Fitting a helical minibinder to a Rhizobium stress protein

How can a small protein cover a surface that mixes oily patches with charges of both signs? This site on a universal stress response protein from Rhizobium offers aromatic rings and prolines, which suit nonpolar partners, beside charged groups that are costly to strip of water. The binder has 67 residues and meets it with two helices. All the complexes here are computer models, and all the binding outcomes are predicted from them rather than measured.

Target: MKPQFHLPLSTYPDPSSFTIVDNAIDLARQNDADLVASIPQVRIPQVHQPFPTFIDVDTWRGQAEGYSRDSGNSLREHVTDAISETGFEVRIHGFEVREPFVYERFSEIARCHDLSIVEASELSRQLSETLLFGSGRPLVLFPATSVCSRVDTIAVAWDGSATAARALSCARIFIERATKVQVISITDDKEIDEANRALLIASLKHSGFDVEDVSIQAGGETATAAIQSAARERKADLLVAGGFGHSRLREFILGGVTRELLVKADLPVLLAH

Starting binder: MKKKRKKARKQALLLKLIYIIYYINKLIDDDDDDDDDDDDDDDDEDIYELDQFKDRALNLIEVDINS

Computed backbone of the complex, before any changes:
Amino acid sequence: MKPQFHLPLSTYPDPSSFTIVDNAIDLARQNDADLVASIPQVRIPQVHQPFPTFIDVDTWRGQAEGYSRDSGNSLREHVTDAISETGFEVRIHGFEVREPFVYERFSEIARCHDLSIVEASELSRQLSETLLFGSGRPLVLFPATSVCSRVDTIAVAWDGSATAARALSCARIFIERATKVQVISITDDKEIDEANRALLIASLKHSGFDVEDVSIQAGGETATAAIQSAARERKADLLVAGGFGHSRLREFILGGVTRELLVKADLPVLLAH
Amino acid sequence: MKKKRKKARKQALLLKLIYIIYYINKLIDDDDDDDDDDDDDDDDEDIYELDQFKDRALNLIEVDINS
């Protein structure tokens, strides 16, 4: 059975980086997965202006649509170059979409695949949030500085919630190939049902995994920073976490565990809602 | 490349503001219509379009502030 990985590639006004293309290809190859890159041609609808303006909107529309086309072509060329002489194939799914609905359309496409691969950055935050809450599929986030390595050790952020359990279930593709699982819980933030946590650890051990039981205190750090630091100290290749909270206005200004991971992840993260 | 992207981002924000104004004006004109057999689906679509343009514009501003 071949997993189906999705790589949404933005074109306008902020095209996706070539780095996320390279990381997605590496991840798919290592997991014997198929990879589909979805690439939009943005259309900006013509409107009848009811008021005079000094701006030539039709020229600006054409420039924006041309920018999307040129960026999309550049991304296609990079995909072709990255897989050249490798024997690995990437399917390109080109699509037309009206400008404000690009992320909604990415979400619809993402529903048709096992997971979507995105970069963790401010530029990709709205796309990632739309996919996380709207696609029904997990994300794999890569820091902009990350180079994809083999996923052998997986850290699982566990708070006993249904969302944490869903994230663990969504990570099955990676967990089945992993040799070690770390169960990481923060003890000074939210009450953790220790008996239930012990049941999870026992279940993973009975499945045959080498399980490390990790309890940490966040102290003065955010929960996200503490979990990522603990995972990196223990050489985790992938952090698995559930998404929490989604008040868009508060998350834009105040931040949250989910928003902090979408923007500032410092290791690869599988995130599910 | 940096300069070209800055220009594209400025144009993208300005275009979204123009379209926000366009949809606000369209909703105002619909409110002044004496015909009471308006299709609520048309107004819902226009409100949805307006909301989408607002969300995308806010994101562009947020990225600029946080960069």
């Amino acid at each position: 059975m071949k997993p189906q990985f999705h790589l949404p590639l933005s074109t306008y006004p902020d095209p996706s980086s070539f780095t996320i293309v390279d990381n997605a290809i590496d991840l798919a190859r290592q997991n014997d997965a198929d990879l589909v890159a979805s690439i939009p041609q943005v259309r900006i609808p013509q409107v009848h202006q009811p008021f005079p303006t000094f701006i030539d909107v039709d020229t600006w529309r054409g420039q924006a649509e041309g920018y999307s086309r040129d960026s999309g072509n550049s991304l296609r060329e990079h995909v072709t170059d990255a897989i050249s002489e490798t024997g690995f194939e990437v399917r390109i799914h080109g699509f037309e979409v009206r400008e404000p609905f690009v992320y909604e359309r990415f979400s619809e496409i993402a529903r048709c695949h096992d997971l979507s691969i995105v970069e963790a950055s401010e530029l990709s935050r709205q796309l990632s949030e739309t996919l996380l809450f709207g696609s029904g599929r997990p994300l794999v986030l890569f820091p902009a500085t990350s180079v994809c390595s083999r996923v052998d050790t997986i850290a699982v952020a566990w708070d006993g919630s249904a969302t944490a359990a869903r994230a663990l279930s969504c990570a099955r593709i990676f967990i089945e190939r992993a040799t070690k699982v770390q169960v990481i819980s923060i003890t000074d933030d939210k009450e953790i049902d220790e008996a239930n946590r012990a049941l999870l650890i026992a279940s993973l051990k009975h499945s045959g995994f080498d399980v490390e039981d990790v309890s940490i205190q966040a102290g003065g750090e955010t929960a996200t920073a503490a979990i990522q630091s603990a995972a990196r100290e223990r050489k985790a290749d992938l952090l698995v976490a559930g998404g929490f909270g989604h008040s868009r206005l508060r998350e834009f200004i105040l931040g949250g565990v989910t928003r902090e991971l979408l923007v500032k992840a410092d290791l690869p993260v599988l995130l599910a809602h | 490349m940096k300069k070209k992207r800055k220009k594209a981002r400025k144009q993208a924000l300005l275009l979204k503001l123009i379209y926000i104004i366009y949809y606000i004006n369209k909703l105002i004109d619909d409110d002044d219509d004496d015909d009471d057999d308006d299709d609520d689906d048309d107004d819902d679509e226009d409100i949805y379009e307006l909301d989408q343009f607002k969300d995308r514009a806010l994101n562009l501003i947020e990225v600029d502030i946080n960069s």

Each variant is compared with the parent sequence, the best design so far. Numbered residues belong to the binder unless marked as the target's.

On the first helix, R9 forms a salt bridge with target D14, K16 forms one with target E99, and N25 grazes target P50 and F51. After R9->Q, K16->R and N25->H, does the binder bind more or less avidly? Far less avidly, the prediction suggests, and no reliable pose emerges. Losing the charge opposite target D14 is a plausible cause, though the three mutations cannot be separated.

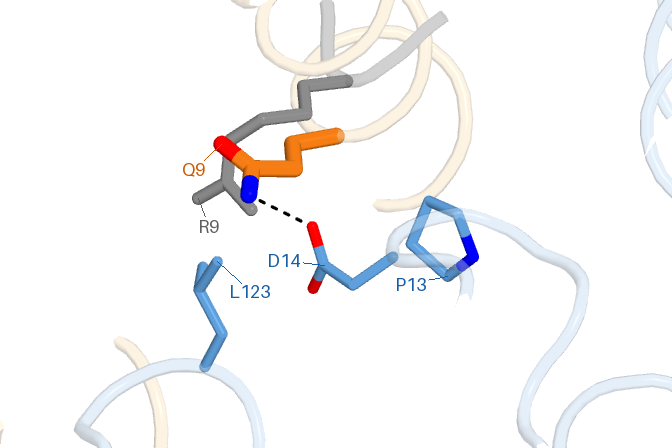
R9->Q near target P13, D14 and L123, with the old side chain gray, the new one orange and target residues blue. Each close-up shows one of several predicted models, with close polar atoms joined by dashes; a bond that most other predictions lack is treated as absent in the text.

L14 rests on target W60, I21 rests on target F51, and Y23 brushes target R98. Do L14->R, I21->F and Y23->W render the binder less effective? Yes, much less effective in the model. R14 still lies against the tryptophan, but neither new ring finds a steady partner, so the added bulk appears to buy nothing.

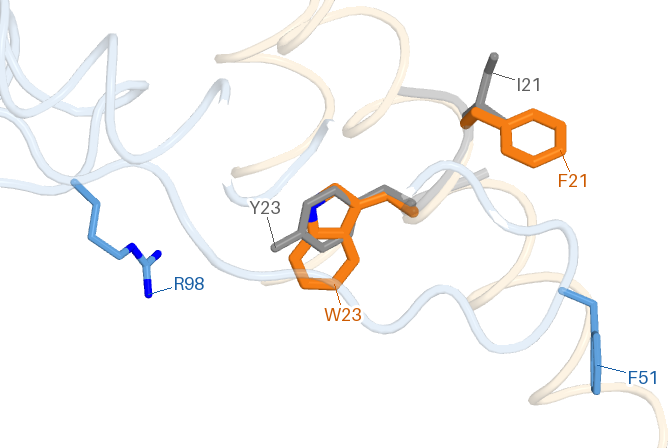
I21->F and Y23->W with target F51 and R98.

Q11 hydrogen-bonds to target Q63, while F53, on the second helix, covers target P100. Would Q11->L and F53->N compromise the binder's hold? Yes, severely, by prediction, with no dependable placement for the binder. Leucine cannot make the side-chain hydrogen bond and asparagine is a poor cover for proline, so either could contribute.

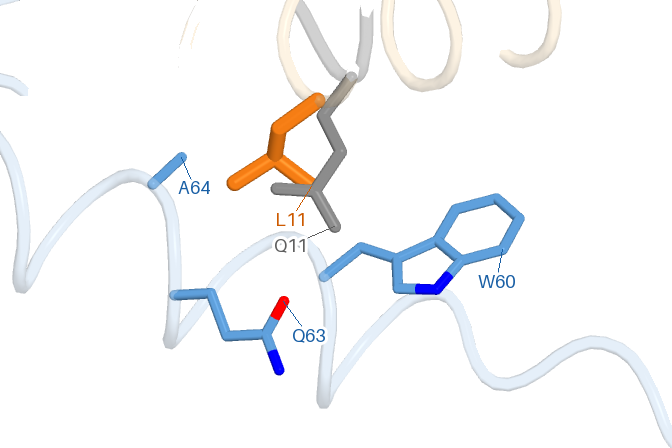
Q11->L beside target W60, Q63 and A64.

L15 packs against target W60, and L60 just reaches target P13 and D14. Are L15->F and L60->A favourable or unfavourable for binding? Strongly unfavourable, as computed. With no trustworthy pose to inspect, crowding by the ring and a gap left by alanine are only guesses.

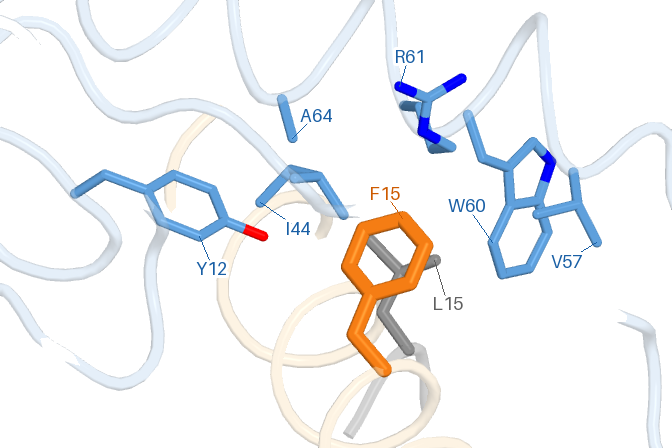
L15->F among target Y12, I44, V57 and W60.

I18 nestles against target I55 and V57, and Y23 skims target R98. After I18->E and Y23->W, is binding more or less avid? Less avid, the model indicates. E18 lies along target T53, F54 and I55, while W23 has no lasting contact. A carboxylate probably suits this largely nonpolar patch poorly, although W23 may share the cost.

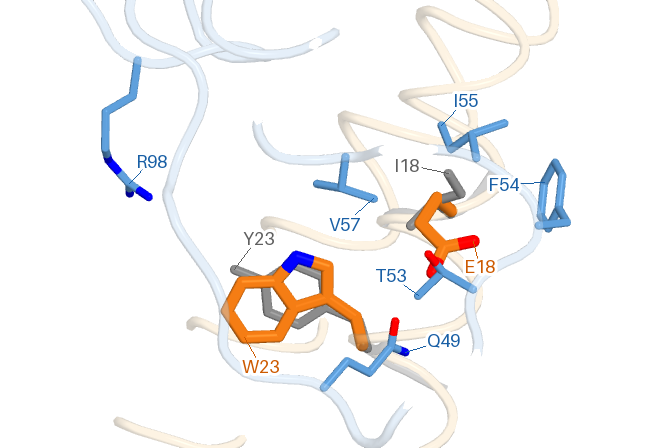
I18->E and Y23->W with target T53, F54, I55, V57 and R98.

Q11 hydrogen-bonds to target Q63, Y48 to target E104 and N66 to target E122; Y48 also leans on target F101. Do Q11->L, Y48->N and N66->S make the binder less effective? Yes, it is predicted to be less effective. The pose shifts, with L11 settling against target Q63, A64 and Y67 and making a backbone hydrogen bond to target Y12. N48 hardly reaches target F101, and S66 merely touches target E122. The new contacts apparently fail to repay the three original hydrogen bonds.

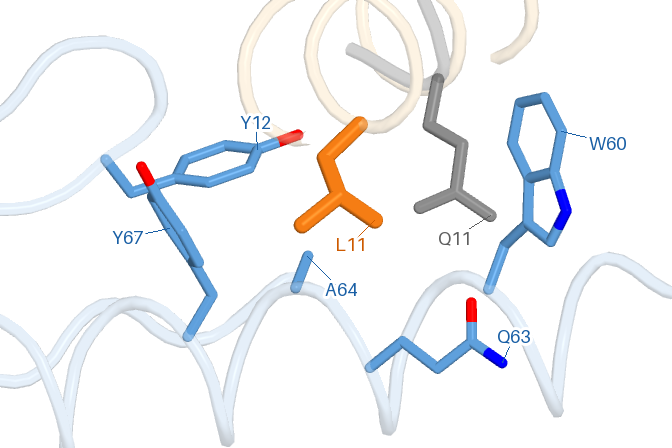
Q11->L with target Y12, Q63, A64 and Y67.

A8 sits against target Y67. Y19 spans target I44, P45 and V47 and hydrogen-bonds to the proline's backbone. Would A8->V and Y19->L weaken the hold? Yes, the predicted hold suffers badly. No credible pose remains, so the contacts cannot show whether one mutation or the combination is responsible.

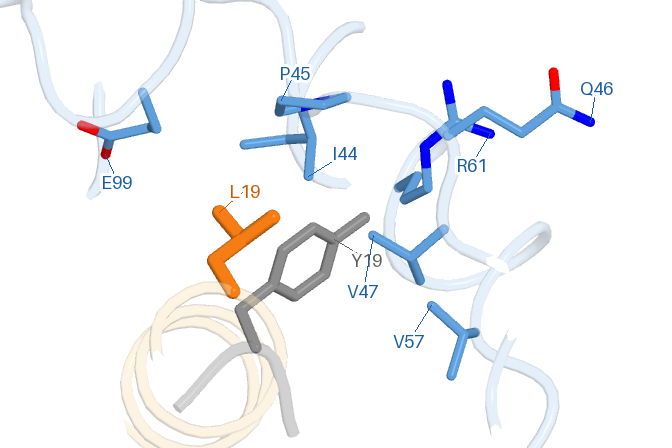
Y19->L beside target I44, P45 and V47.

K4 lies along target Y67, and Q52 lies on target P100 and F101. Are K4->R and Q52->L favourable or unfavourable? Favourable, according to the model. R4 keeps the tyrosine contact and adds a salt bridge to target D70. L52 meets the same proline and phenylalanine with a wholly nonpolar side chain, which plausibly suits them better than an amide. Neither earns the credit alone, and both enter the parent sequence.

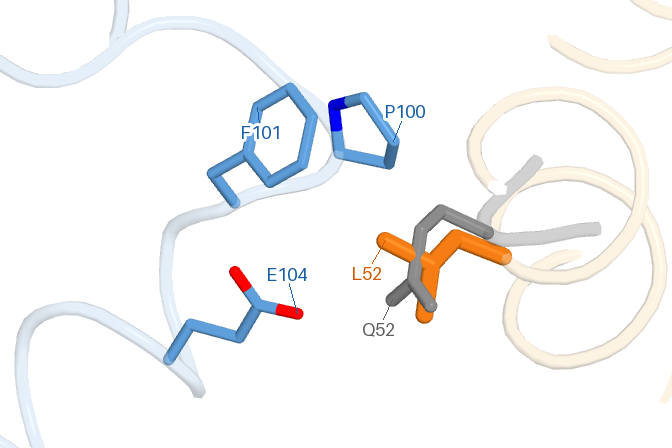
Q52->L with target P100, F101 and E104.

R4 now touches target Y67 and D70, A8 touches target Y67, and L14 touches target W60. After R4->E, A8->V and L14->M, does the binder bind more or less avidly? Apparently neither; predicted binding is about unchanged, and the parent sequence stays. E4 loses the salt bridge, V8 extends its contacts to target Y12 and P13, and M14 stays on the tryptophan. Either that bridge matters little or the extra packing offsets its loss.

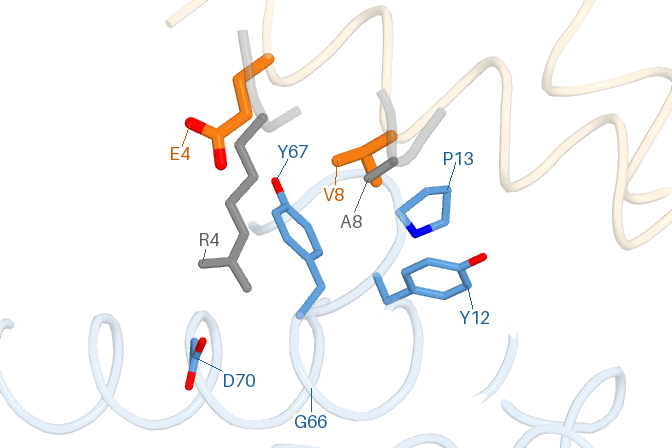
A8->V and R4->E with target Y12, P13, Y67 and D70.

L14 contacts target W60. Y48 and E49 both touch target F101, with Y48 hydrogen-bonded to target E104 and E49 paired with target R98. Do L14->F, Y48->F and E49->D render the binder less effective? Yes, less effective, as modelled. F14 adds contact with target I55, but F48 lacks the hydroxyl for target E104 and D49 scarcely reaches its neighbours. The lost hydrogen bond and thinner packing around target F101 may explain the decline.

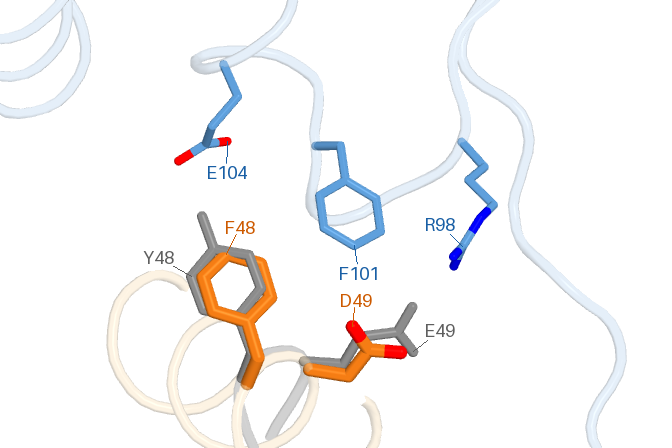
E49->D and Y48->F with target R98, F101 and E104.

K16 pairs with target E99, E49 pairs with target R98, and V63 rests on target L123. Would K16->F, E49->T and V63->I compromise the hold? Unlikely; it is predicted to tighten. F16 lies against target E99, T49 meets target P100 and F101, and I63 keeps target L123. I18 also gains packing, and R56 hydrogen-bonds to the backbone of target Y12. Better packing seems to outweigh two lost salt bridges, though individual shares are unknown. All three mutations join the parent sequence.

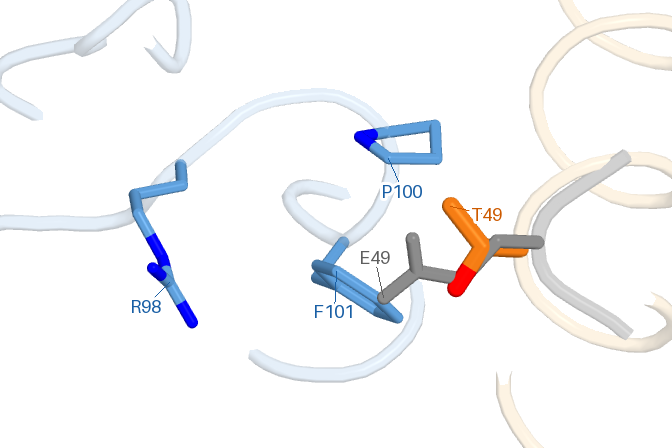
E49->T with target R98, P100 and F101.

D51 has no steady target partner, while D55 makes a backbone hydrogen bond with target Q126. Are D51->S and D55->S favourable or unfavourable? Neither; the prediction is about neutral, and they are not kept. S51 stays uninvolved, and S55 adds another hydrogen bond to target Q126, perhaps one little better than water would supply.

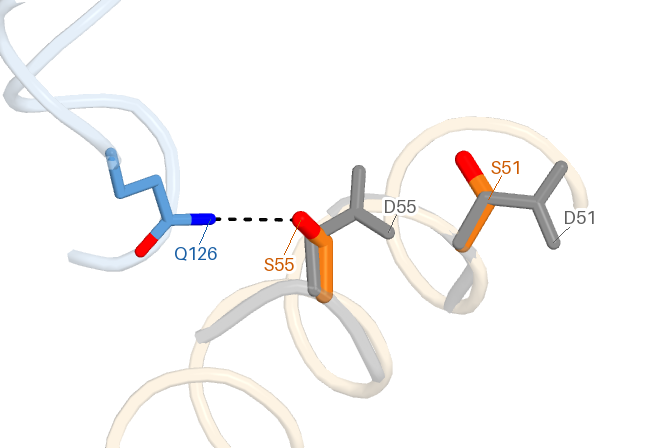
D55->S and D51->S with target Q126.

R4 and R9 pair with target D70 and D14, respectively, while D64 has no regular contact. After R4->E, R9->E and D64->L, is binding more or less avid? Far less avid, by prediction. The binder shifts, none of the new residues engages the target, and A8, Q11 and A12 lose contacts. Since E4 is tolerated in an earlier variant, repulsion between E9 and target D14 is the stronger suspect, though L64 is not ruled out.

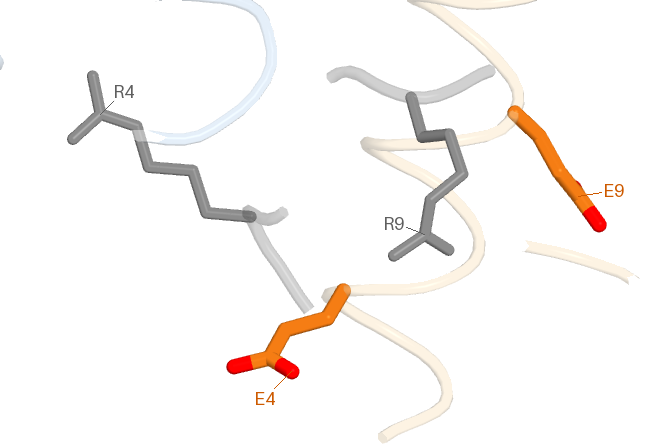
R9->E and R4->E, with the old binder laid onto the new pose and no target residue near enough to draw.

A8 touches target Y67, R9 pairs with target D14, and D55 hydrogen-bonds through backbone to target Q126. Do A8->V, R9->E and D55->S make the binder less effective? Yes, far less effective in the model. The pose moves, leaving V8 grazing target D14 and E9 without a partner, while S55 still bonds to target Q126. V8 and S55 have each appeared in a neutral variant, so suspicion again falls on the reversed charge at position 9.

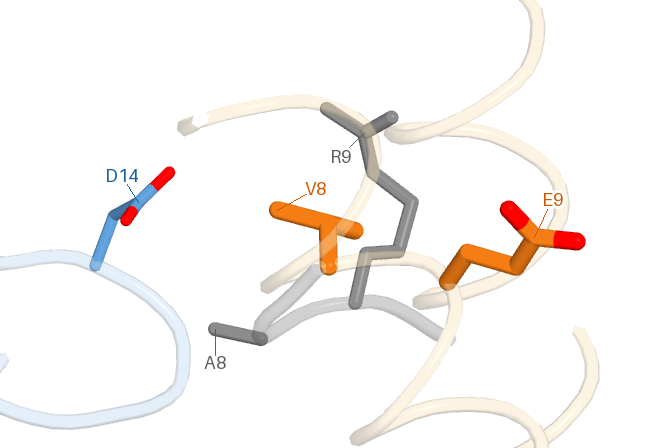
A8->V and R9->E near target D14, with the old binder laid onto the new pose.

L15 packs against target W60, E62 pairs with target R125 and R259, and I63 rests on target L123. Would L15->A, E62->D and I63->T compromise the hold? Yes, the computed hold weakens. A15 and D62 only brush target W60 and R125, respectively, while T63 touches target E122 and L123. The shortened side chains probably cannot span the gap, costing both packing and salt bridges.

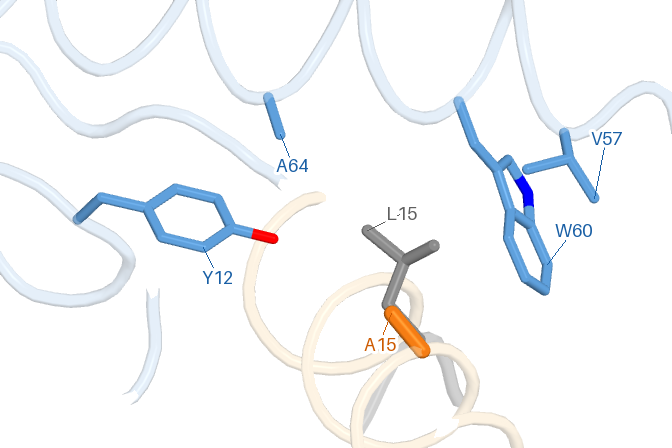
L15->A with target Y12, V57, W60 and A64.

Y19 covers target I44, P45 and V47 and bonds to the proline's backbone, whereas loop residue D35 has no steady contact. Are Y19->L and D35->N favourable or unfavourable? Neither; modelled binding is much the same, and the parent sequence stands. L19 retains target P45 and V47, F53 picks up target P45, and N35 stays uninvolved. The tyrosine's hydrogen bond thus seems dispensable here, although L19 fares badly alongside V8 in the starting design.

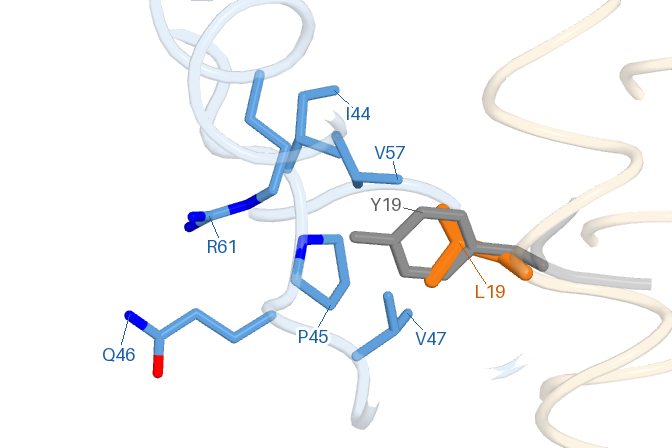
Y19->L with target I44, P45, V47 and V57.

A12 fits against target Y12 and P13, and Y19 lies across target I44, P45 and V47. After A12->V and Y19->V, does the binder bind more or less avidly? Less avidly, the model suggests. V12 keeps only target Y12, V19 keeps only target V47, and I18 loses packing. Valine may be too short at position 19, too bulky at position 12, or both.

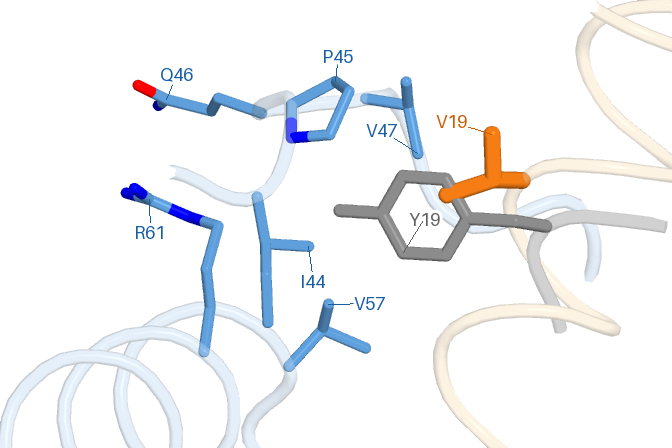
Y19->V with target I44, P45, V47 and V57.

The best design overall carries K4->R, K16->F, E49->T, Q52->L and V63->I. It has a confidently modelled interface and is predicted to bind better than the starting binder.

Final binder: MKKRRKKARKQALLLFLIYIIYYINKLIDDDDDDDDDDDDDDDDEDIYTLDLFKDRALNLIEIDINS

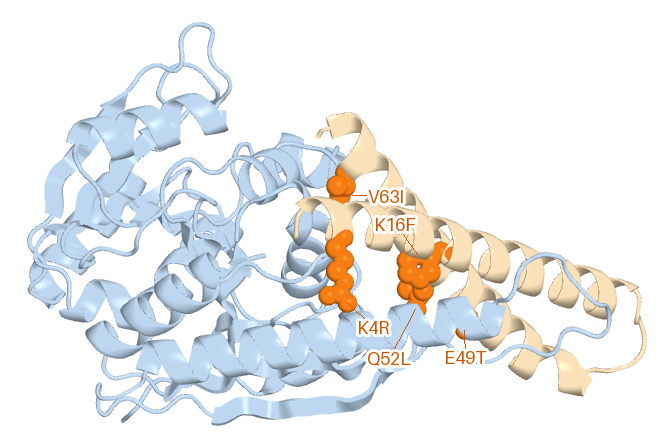
The whole final complex, with the target pale blue, the binder pale orange and side chains that differ from the start as orange spheres.

What, then, does this target want? Because mutations come in groups, the preferences at single positions remain inferences. On the first helix, the predictions favor nonpolar L14, L15 and I18 around target I55, V57 and W60, a small A12 against target Y12 and P13, and Q11 bonded to target Q63. Position 19 seems to need the reach of tyrosine or, in some settings, leucine. Arginine at position 9, facing target D14, looks like the charge to protect, since every variant replacing it does far worse. The salt bridges at positions 4, 16 and 49 appear negotiable.

On the second helix, the predictions favor uncharged packing over target P100 and F101 from T49, L52 and F53, with Y48 offering a hydroxyl to target E104. They also favor a branched nonpolar residue at position 63 against target L123 and a full-length glutamate at position 62 for target R125 and R259. R56, N59 and N66 supply further hydrogen bonds, though the first two are never varied. The changes to avoid are an acid at position 9 or 18, shortened side chains at positions 15 and 62, and larger rings at positions 21 and 23, where they find no partner.